The starting design is a 112-residue nanobody against a dUTP diphosphatase from an unclassified Caudoviricetes phage. Its CDRs and part of its framework rest on two short target strands and the adjoining loops.

Target sequence: MLSINFTKLSEHATAPFQKRVTDSGFDLFTSEPITLAPFQQEGCTKALPTGIAFDIPNQVEGCVRPRSGLSLQGELLVWYGTVDQEYTGEVKVIVTNLTNKPQFINRGFKIAQIVFTQRSYAQMKEVAEIEHKDRGEKGFGSSGNGTVTIEEPVQKTFITPEGEEVNGVEITLFPEVGQVWKHKETNGNVRGYYLVTDLKNDPHFVETAVVTAEKVKYKCYTAVYYYLNHVKWLMSPEQFIDELELETDPHIISKVITAIKEEQQD

Starting nanobody: EVQLVESGGGLVQAGGSLRLSCVASGIDLELSATAWYRQPPGNERDWVATIWGSDTLYADSVKGRFTVSRDNAKNTLYLQMNSLEPEDTATYYCWDYYEDIWGQGTLVTVSS

Computed backbone of the complex, before any changes:
Amino acid sequence: MLSINFTKLSEHATAPFQKRVTDSGFDLFTSEPITLAPFQQEGCTKALPTGIAFDIPNQVEGCVRPRSGLSLQGELLVWYGTVDQEYTGEVKVIVTNLTNKPQFINRGFKIAQIVFTQRSYAQMKEVAEIEHKDRGEKGFGSSGNGTVTIEEPVQKTFITPEGEEVNGVEITLFPEVGQVWKHKETNGNVRGYYLVTDLKNDPHFVETAVVTAEKVKYKCYTAVYYYLNHVKWLMSPEQFIDELELETDPHIISKVITAIKEEQQD
Amino acid sequence: EVQLVESGGGLVQAGGSLRLSCVASGIDLELSATAWYRQPPGNERDWVATIWGSDTLYADSVKGRFTVSRDNAKNTLYLQMNSLEPEDTATYYCWDYYEDIWGQGTLVTVSS
């Protein structure tokens, strides 16, 4: 079993995360907010800090790779990177903005993944000729031009606190007043932050959220009230949970709450 | 209702300076990501400058001449344009990333 030591170089770093042990990679998160210029302008490509350093074992390398959900959006190009076994500095993720608009990447954004791979040491030996083999010089074209198929995200199966299997929605976490939420990565670009301010019944929404696995905690409420960019909004709890996920970075949470409280001036 | 209102456009001679303003309502520019664009006569809108928090970026064509800034107390975005050239003639727009809204624009004309 491979063990990788890591350290946080910043209080704003997020530990590399792997949801399932069978996943190939560990998620990497940005440690600072970064602005990217539009494509082909200076600043459209930047090395985004993660605040993470690894102690990579001998004959192992770290492979920084794009995440397929983010790549499918077609807006940010995450470049492949190699973290050599003796590199102990901060891991940075190189990203290019492919759009004609600036892109704004918040701190704590799941920007890439890292895969740890065993590698062999090699020595180059020059020879006069390479023996002809069956494949020979048939590099391109001999294996065909394969079509890359990208499947749409399938519904995930989740286990509620009560032990029920549910599909397509994370049921174990329901919004609570004072929480900060953000868009799920699969739902689009880096977006603003959603501060939950109230949970109550609203005549514009029907009582559908009370049938979730969290019914005991939220039975009476048909609407989630929140701030987005200092504007008060509302959503049904079902839409809120479907589109958003809880922000867990204490720095981001504190910044959002502080800014909103200063604007409200009680 | 979210609104952006630009002002400060006008006629200026080459080499001159002008400051544009964009007053926001319904959003807090301190927590937002905002940009200036310009549309030259008969052309598409081009990105000019961006501000998000304390981070600023500039199009290659305006670096060193233009400065974007924000006054949080007035909820106002500024574009200071120096060493103006006739090629800077355009309608200038402010844009908010999160709301994806534009102002009405303010015309800048730079005469030779």
């Amino acid at each position: 079993m491979l063990s990788i030591n890591f350290t946080k170089l910043s209080e704003h770093a997020t530990a590399p995360f792997q949801k399932r042990v069978t996943d190939s990679g560990f998620d990497l998160f940005t440690s600072e907010p970064i602005t990217l210029a539009p494509f082909q302008q200076e600043g459209c490509t930047k090395a985004l800090p993660t605040g993470i350093a690894f102690d990579i074992p001998n004959q192992v390398e770290g492979c920084v790779r794009p995440r397929s959900g983010l790549s499918l959006q077609g807006e940010l190009l995450v470049w492949y990177g190699t973290v050599d076994q003796e590199y102990t500095g901060e891991v940075k993720v190189i990203v290019t903005n492919l759009t004609n608009k600036p892109q704004f990447i918040n701190r704590g954004f799941k920007i890439a993944q890292i895969v740890f791979t065993q590698r062999s040491y090699a020595q180059m030996k020059e020879v006069a000729e390479i023996e002809h083999k069956d494949r020979g010089e048939k590099g391109f074209g001999s294996s065909g031009n394969g079509t890359v198929t990208i499947e749409e995200p399938v519904q995930k199966t989740f286990i509620t606190p009560e032990g029920e299997e549910v599909n397509g929605v994370e049921i174990t976490l329901f919004p609570e007043v004072g929480q900060v939420w953000k868009h799920k990565e699969t739902n689009g670009n880096v977006r603003g932050y959603y501060l939950v301010t109230d949970l109550k019944n609203d005549p514009h929404f029907v009582e559908t959220a009370v049938v979730t696995a969290e019914k005991v905690k939220y039975k009476c409420y048909t609407a989630v009230y929140y701030y987005l960019n200092h504007v008060k909004w509302l959503m049904s709890p079902e839409q809120f949970i479907d589109e958003l996920e809880l922000e867990t970075d204490p720095h981001i949470i504190s910044k959002v709450i502080t800014a909103i409280k200063e604007e409200q001036q009680d | 209702e979210v609104q952006l209102v630009e002002s400060g456009g006008g006629l200026v001679q080459a080499g001159g300076s002008l400051r544009l303003s964009c007053v926001a309502s319904g959003i807090d520019l301190e927590l937002s990501a905002t940009a200036w664009y310009r549309q030259p006569p008969g052309n598409e809108r081009d990105w000019v400058a961006t501000i998000w928090g304390s981070d600023t970026l500039y199009a290659d064509s305006v670096k060193g001449r233009f400065t974007v800034s924000r006054d949080n107390a007035k909820n106002t975005l500024y574009l200071q344009m120096n060493s103006l050239e006739p090629e800077d003639t355009a309608t200038y727009y402010c844009w908010d990333y999160y709301e994806d809204i534009w102002g009405q624009g303010t015309l800048v004309t730079v005469s030779s």

Numbering runs sequentially along each chain, without an antibody scheme. All structures and outcomes here are computed predictions, not measurements.

The binder's A33, T50, W52 and Y97 gather around target F104, while its D55 hydrogen-bonds to target T35 and its L57 lies along the same strand. From the framework, W47 covers target A37, P38, Q41 and P102, D60 hydrogen-bonds to target Q41 and E42, and K63 forms a salt bridge with that glutamate.

With D28Y, L31S, T50L and W95M in place, the first candidate is predicted to fall far short of the starting design, and has no reliable pose. Binder D28 and L31 made no lasting contact, but T50 lay against target P102 and F104, and W95 against target K101 and P102. A bulkier leucine and the loss of a flat ring could both spoil that fit, though the effects cannot be separated.

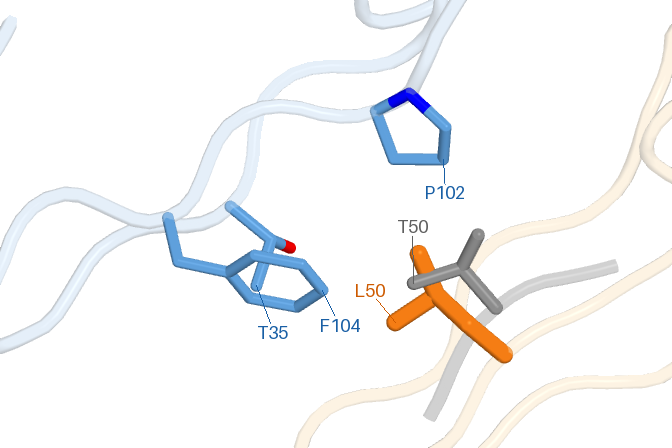
T50L beside target T35, P102 and F104, with the old side chain gray, the new one orange and the target blue. These views use one predicted model apiece and draw its polar contacts as dashes; the text counts only contacts that most of the models share.

Applied to the starting design, D55I with Y98H is predicted to disfavor binding, and the placement becomes uncertain. Binder Y98 only grazed target N106, whereas D55 hydrogen-bonded to the side chain and backbone of target T35. Isoleucine's side chain cannot do that, which makes it the likelier cause.

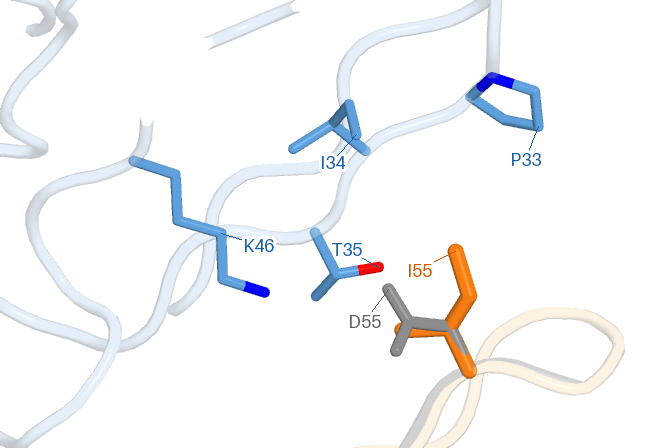
D55I with target P33, I34, T35 and K46.

The next change is G26Y, D28I, L31G and A33V, and the computed verdict is strongly destabilizing for binding. No dependable pose emerges. Of these CDR1 residues, only A33 steadily touched the target, at F104. Valine may crowd that ring, or moving a glycine from one position to another may reshape the loop.

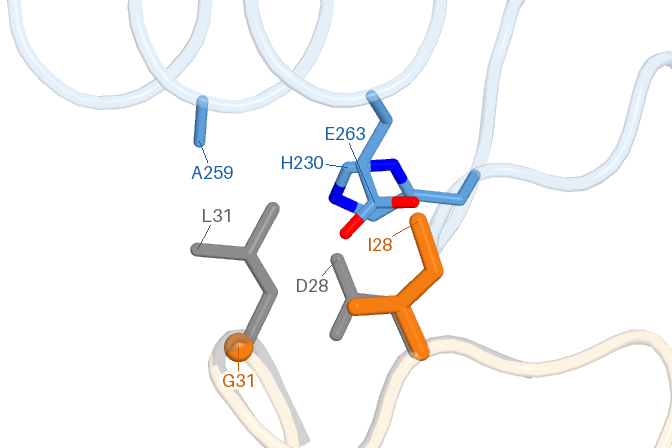
D28I and L31G with target H230, A259 and E263.

The L57F, A59S, Y98W mutant is expected to bind much less avidly than the starting design, and cannot be placed with confidence. Binder L57 rested on target T35, L36 and A37, where a rigid phenyl ring may not fit. Binder A59 and Y98 only brushed target Q41 and N106, respectively, although a large tryptophan could also interfere.

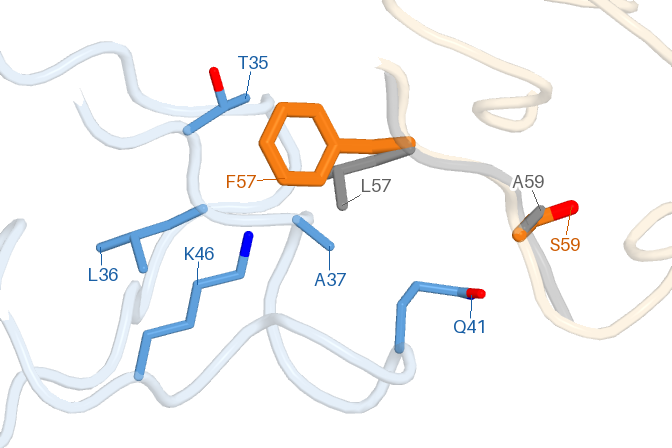
L57F and A59S with target T35, L36, A37, Q41 and K46.

W52M with L57N is predicted to be beneficial for binding relative to the starting design. The pose shifts, and binder M52 keeps the tryptophan's contacts with target P33, F104, I105 and N106 while trading target I34 for T35. Binder N57 still lies on target T35 and A37, but adds hydrogen bonds to the T35 backbone and to target K46, which a leucine side chain cannot offer.

Elsewhere in the binder, T50 gains a hydrogen bond to target T35. D55 loses its bond to that side chain but settles against target I34 and T35, and W95 leaves target K101 and P102. A flexible methionine and a polar amide plausibly suit this strand together, and both are carried forward.

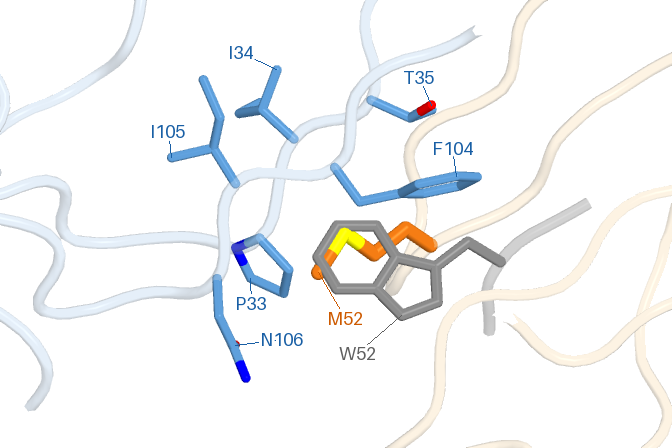
W52M with target P33, I34, T35, F104, I105 and N106.

With A33G, T34L, Y97W and E99Q added, the binder is predicted to outperform the best design so far, again in a shifted pose. Binder W97 reaches both F104 and N106 on the target, where tyrosine covered only F104, and G33 now just skims that phenylalanine. Binder L34 is as marginal as the threonine was, and Q99, like the glutamate, has no steady partner. The broader indole is an appealing explanation, but it is not tested alone. All four mutations stay.

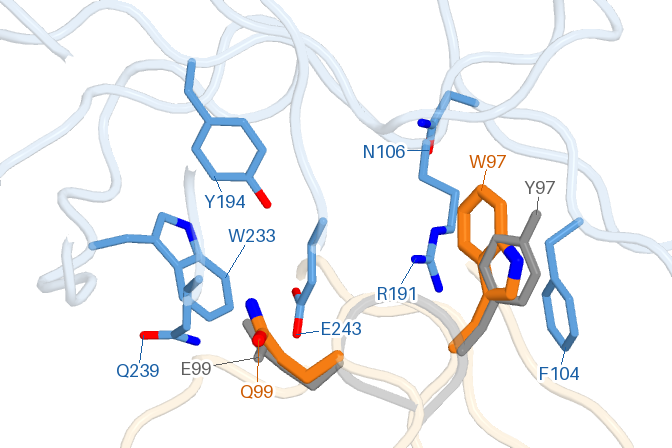
Y97W and E99Q with target residues including F104, N106 and R191.

Applied to this new best design, G26Y, L31Y, A35E and Y98N are predicted to disfavor binding heavily, leaving no trustworthy pose. Binder Y98 had by now acquired a hydrogen bond to target N106, which a shorter asparagine may not reach. The other positions had no steady contacts, so any harm from the added rings or charge may act through the nanobody's own structure.

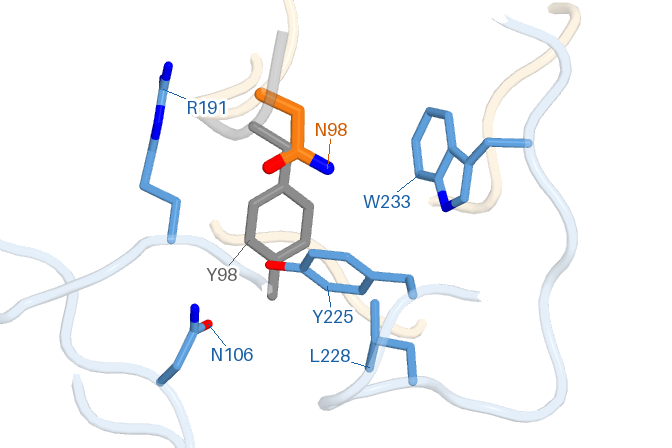
Y98N with target residues including N106, R191 and W233.

For G33Y with W97F, the computed verdict is severely destabilizing for binding, with no settled placement. Both binder positions adjoin target F104. Tyrosine puts a ring where glycine took up almost no room, while phenylalanine shrinks the surface that spanned target F104 and N106. Either could matter.

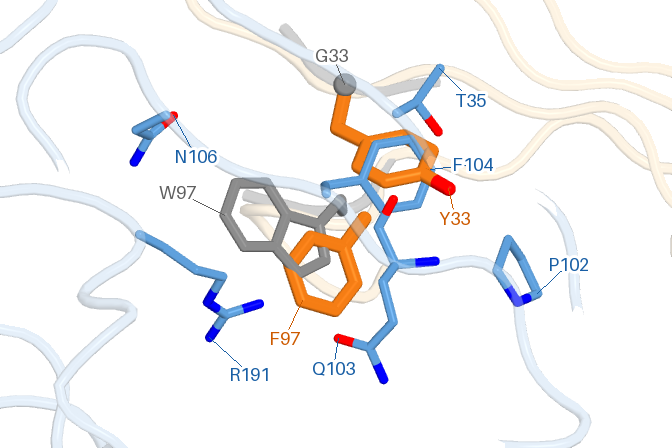
W97F and G33Y with target residues including P102, F104 and N106.

The L31Y, T50M, D55S, W97Y mutant is expected to bind far less avidly than the best design so far, and its pose is unresolved. Binder L31 had no steady contact, but the others did. Methionine removes the T50 hydroxyl that bonded to target T35, serine removes the charge by which D55 now pairs with target K46, and tyrosine undoes the extension toward target N106. The polar losses are plausible causes, particularly since Y97 was compatible with a pose earlier.

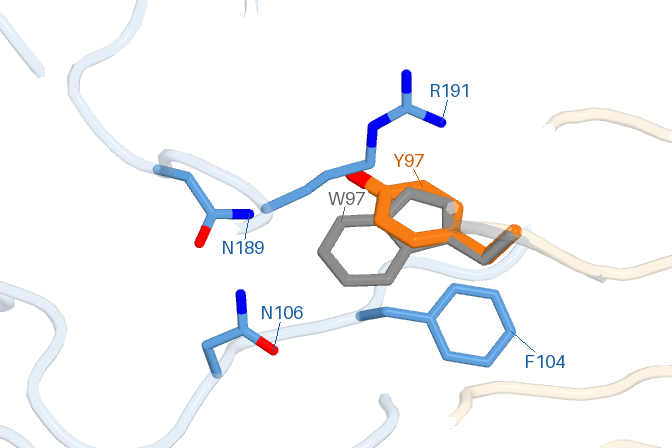
W97Y with target F104, N106, N189 and R191.

L31N, Y58H and Y98N together are predicted to benefit binding relative to the best design so far, and all are kept. The pose moves, yet the contacts do not explain the gain. Binder position 31 still has no steady partner, H58 loses the tyrosine's faint touch on target Q41 and E42, and N98 gives up the hydrogen bond to target N106, now only grazing it. That bond is evidently dispensable here, so the earlier setback involving Y98N probably owed more to the accompanying mutations.

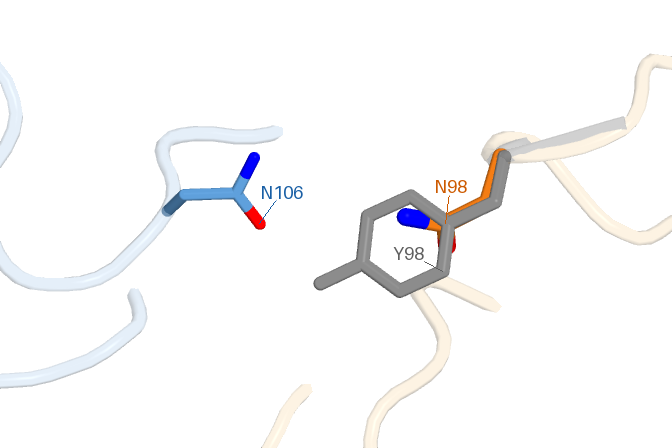
Y98N beside target N106.

With G53N and N57D in place, the candidate is predicted to underperform the best design so far by a wide margin, without a credible pose. Binder G53 only skimmed target P33, while N57 bonded to target K46 and the T35 backbone. Aspartate might seem a good partner for lysine, but it lacks the amide's hydrogen-bond donor and adds negative charge near binder D55.

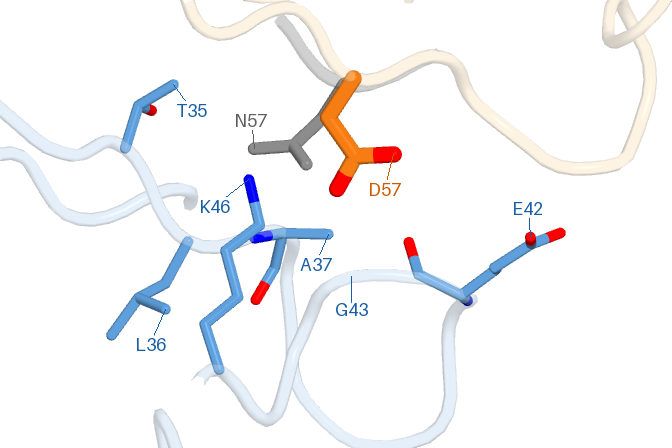
N57D with target residues including T35, A37, E42 and K46.

Applied to the best design so far, G33W with W95I is predicted to disfavor binding sharply, and no firm placement is found. Binder W95 has come to rest on target F104, and isoleucine removes that aromatic contact. Tryptophan at binder position 33 may also crowd the site, as suspected for valine and tyrosine, though none is tried alone.

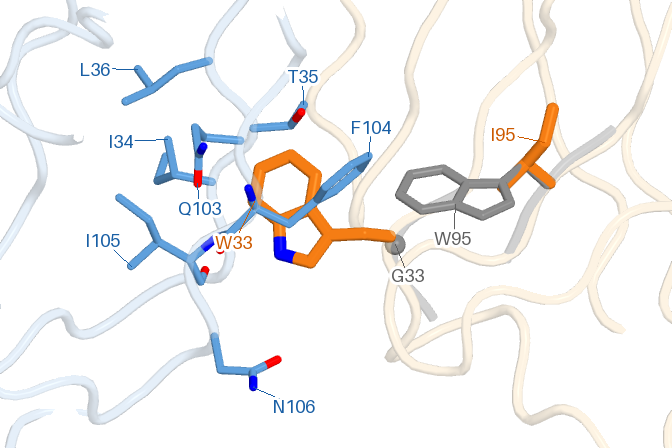
G33W and W95I with target residues including I34, T35 and F104.

The pair T50V and D55H is computed to be strongly destabilizing for binding, and the pose is again uncertain. Valine has nearly the shape of binder T50 but cannot hydrogen-bond to target T35. Histidine at binder position 55 forfeits the salt bridge to target K46. The result suggests that shape alone is not enough along this strand.

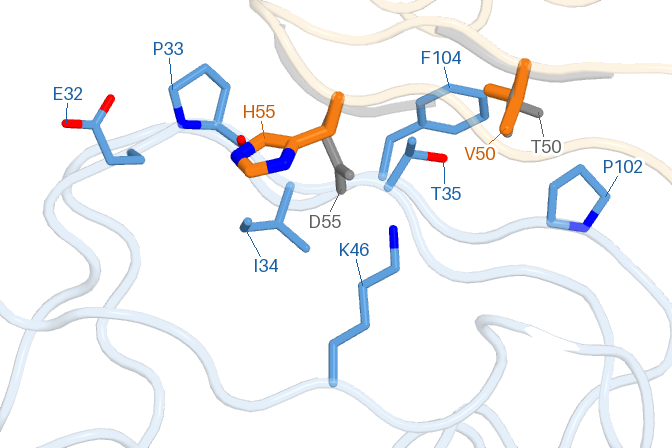
D55H and T50V with target residues including T35, K46 and F104.

The I51R, G53N mutant is expected to bind less avidly than the best design so far, although it keeps a pose, somewhat displaced. Binder N53 now sits against target P33, while R51 loses the isoleucine's slight touch on target T35 and still only brushes target F104. These contacts do not account for the decline, which may reflect strain in CDR2. Since G53N allows a pose here, N57D becomes the stronger suspect in their earlier pairing.

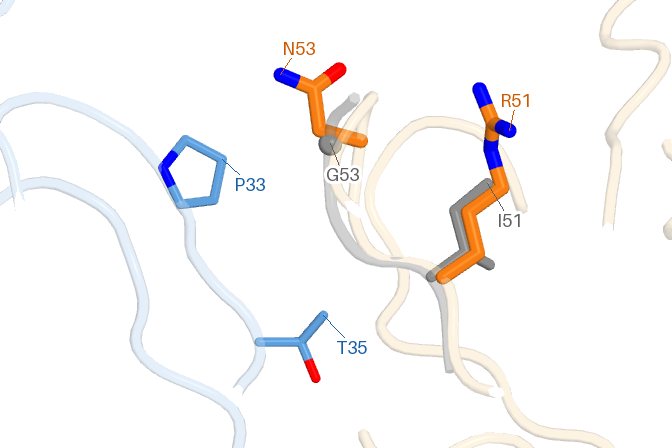
G53N and I51R with target P33 and T35.

N57D, W97R and N98D are predicted to be highly detrimental to binding relative to the best design so far, with no convincing pose. The binder again loses the amide that engaged target T35 and K46, and a charged arginine replaces the indole lying on target F104 and N106. Binder N98 had only a glancing contact with target N106, so the other two mutations seem likelier causes.

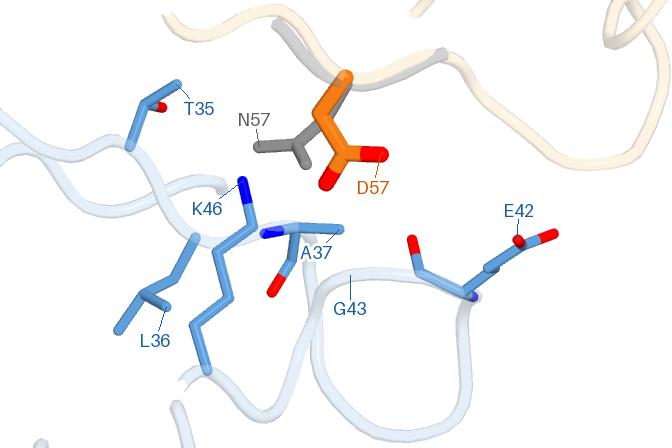
N57D with target residues including T35, L36, A37 and K46.

The best design overall therefore carries L31N, A33G, T34L, W52M, L57N, Y58H, Y97W, Y98N and E99Q. It is predicted to bind far better than the start, with a confidently modelled interface.

Final nanobody: EVQLVESGGGLVQAGGSLRLSCVASGIDLENSGLAWYRQPPGNERDWVATIMGSDTNHADSVKGRFTVSRDNAKNTLYLQMNSLEPEDTATYYCWDWNQDIWGQGTLVTVSS

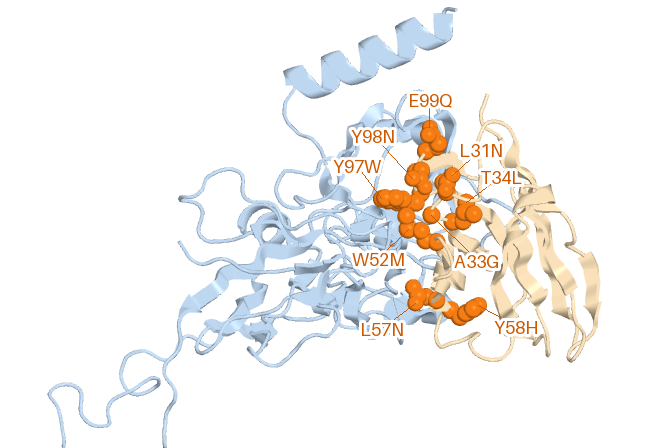
The whole final complex, with the target pale blue, the binder pale orange and the side chains that differ from the start as orange spheres.

For this target, the predictions favor a nonpolar cover over F104 beside polar partners for T35 and K46. On the binder, that means a flexible methionine at 52 and tryptophans at 95 and 97 for the cover, and a small hydroxyl at 50, a carboxylate at 55 and a neutral amide at 57 for the polar side. Framework W47, D60 and K63 hold the target's P38 to E42 loop throughout, though they are never varied.

The predictions argue against bulk at binder position 33, removing the hydroxyl at 50 or the charge at 55, a ring or an acid at 57, and giving up either CDR3 tryptophan. Because every candidate combines mutations, these preferences remain inferences from groups of changes.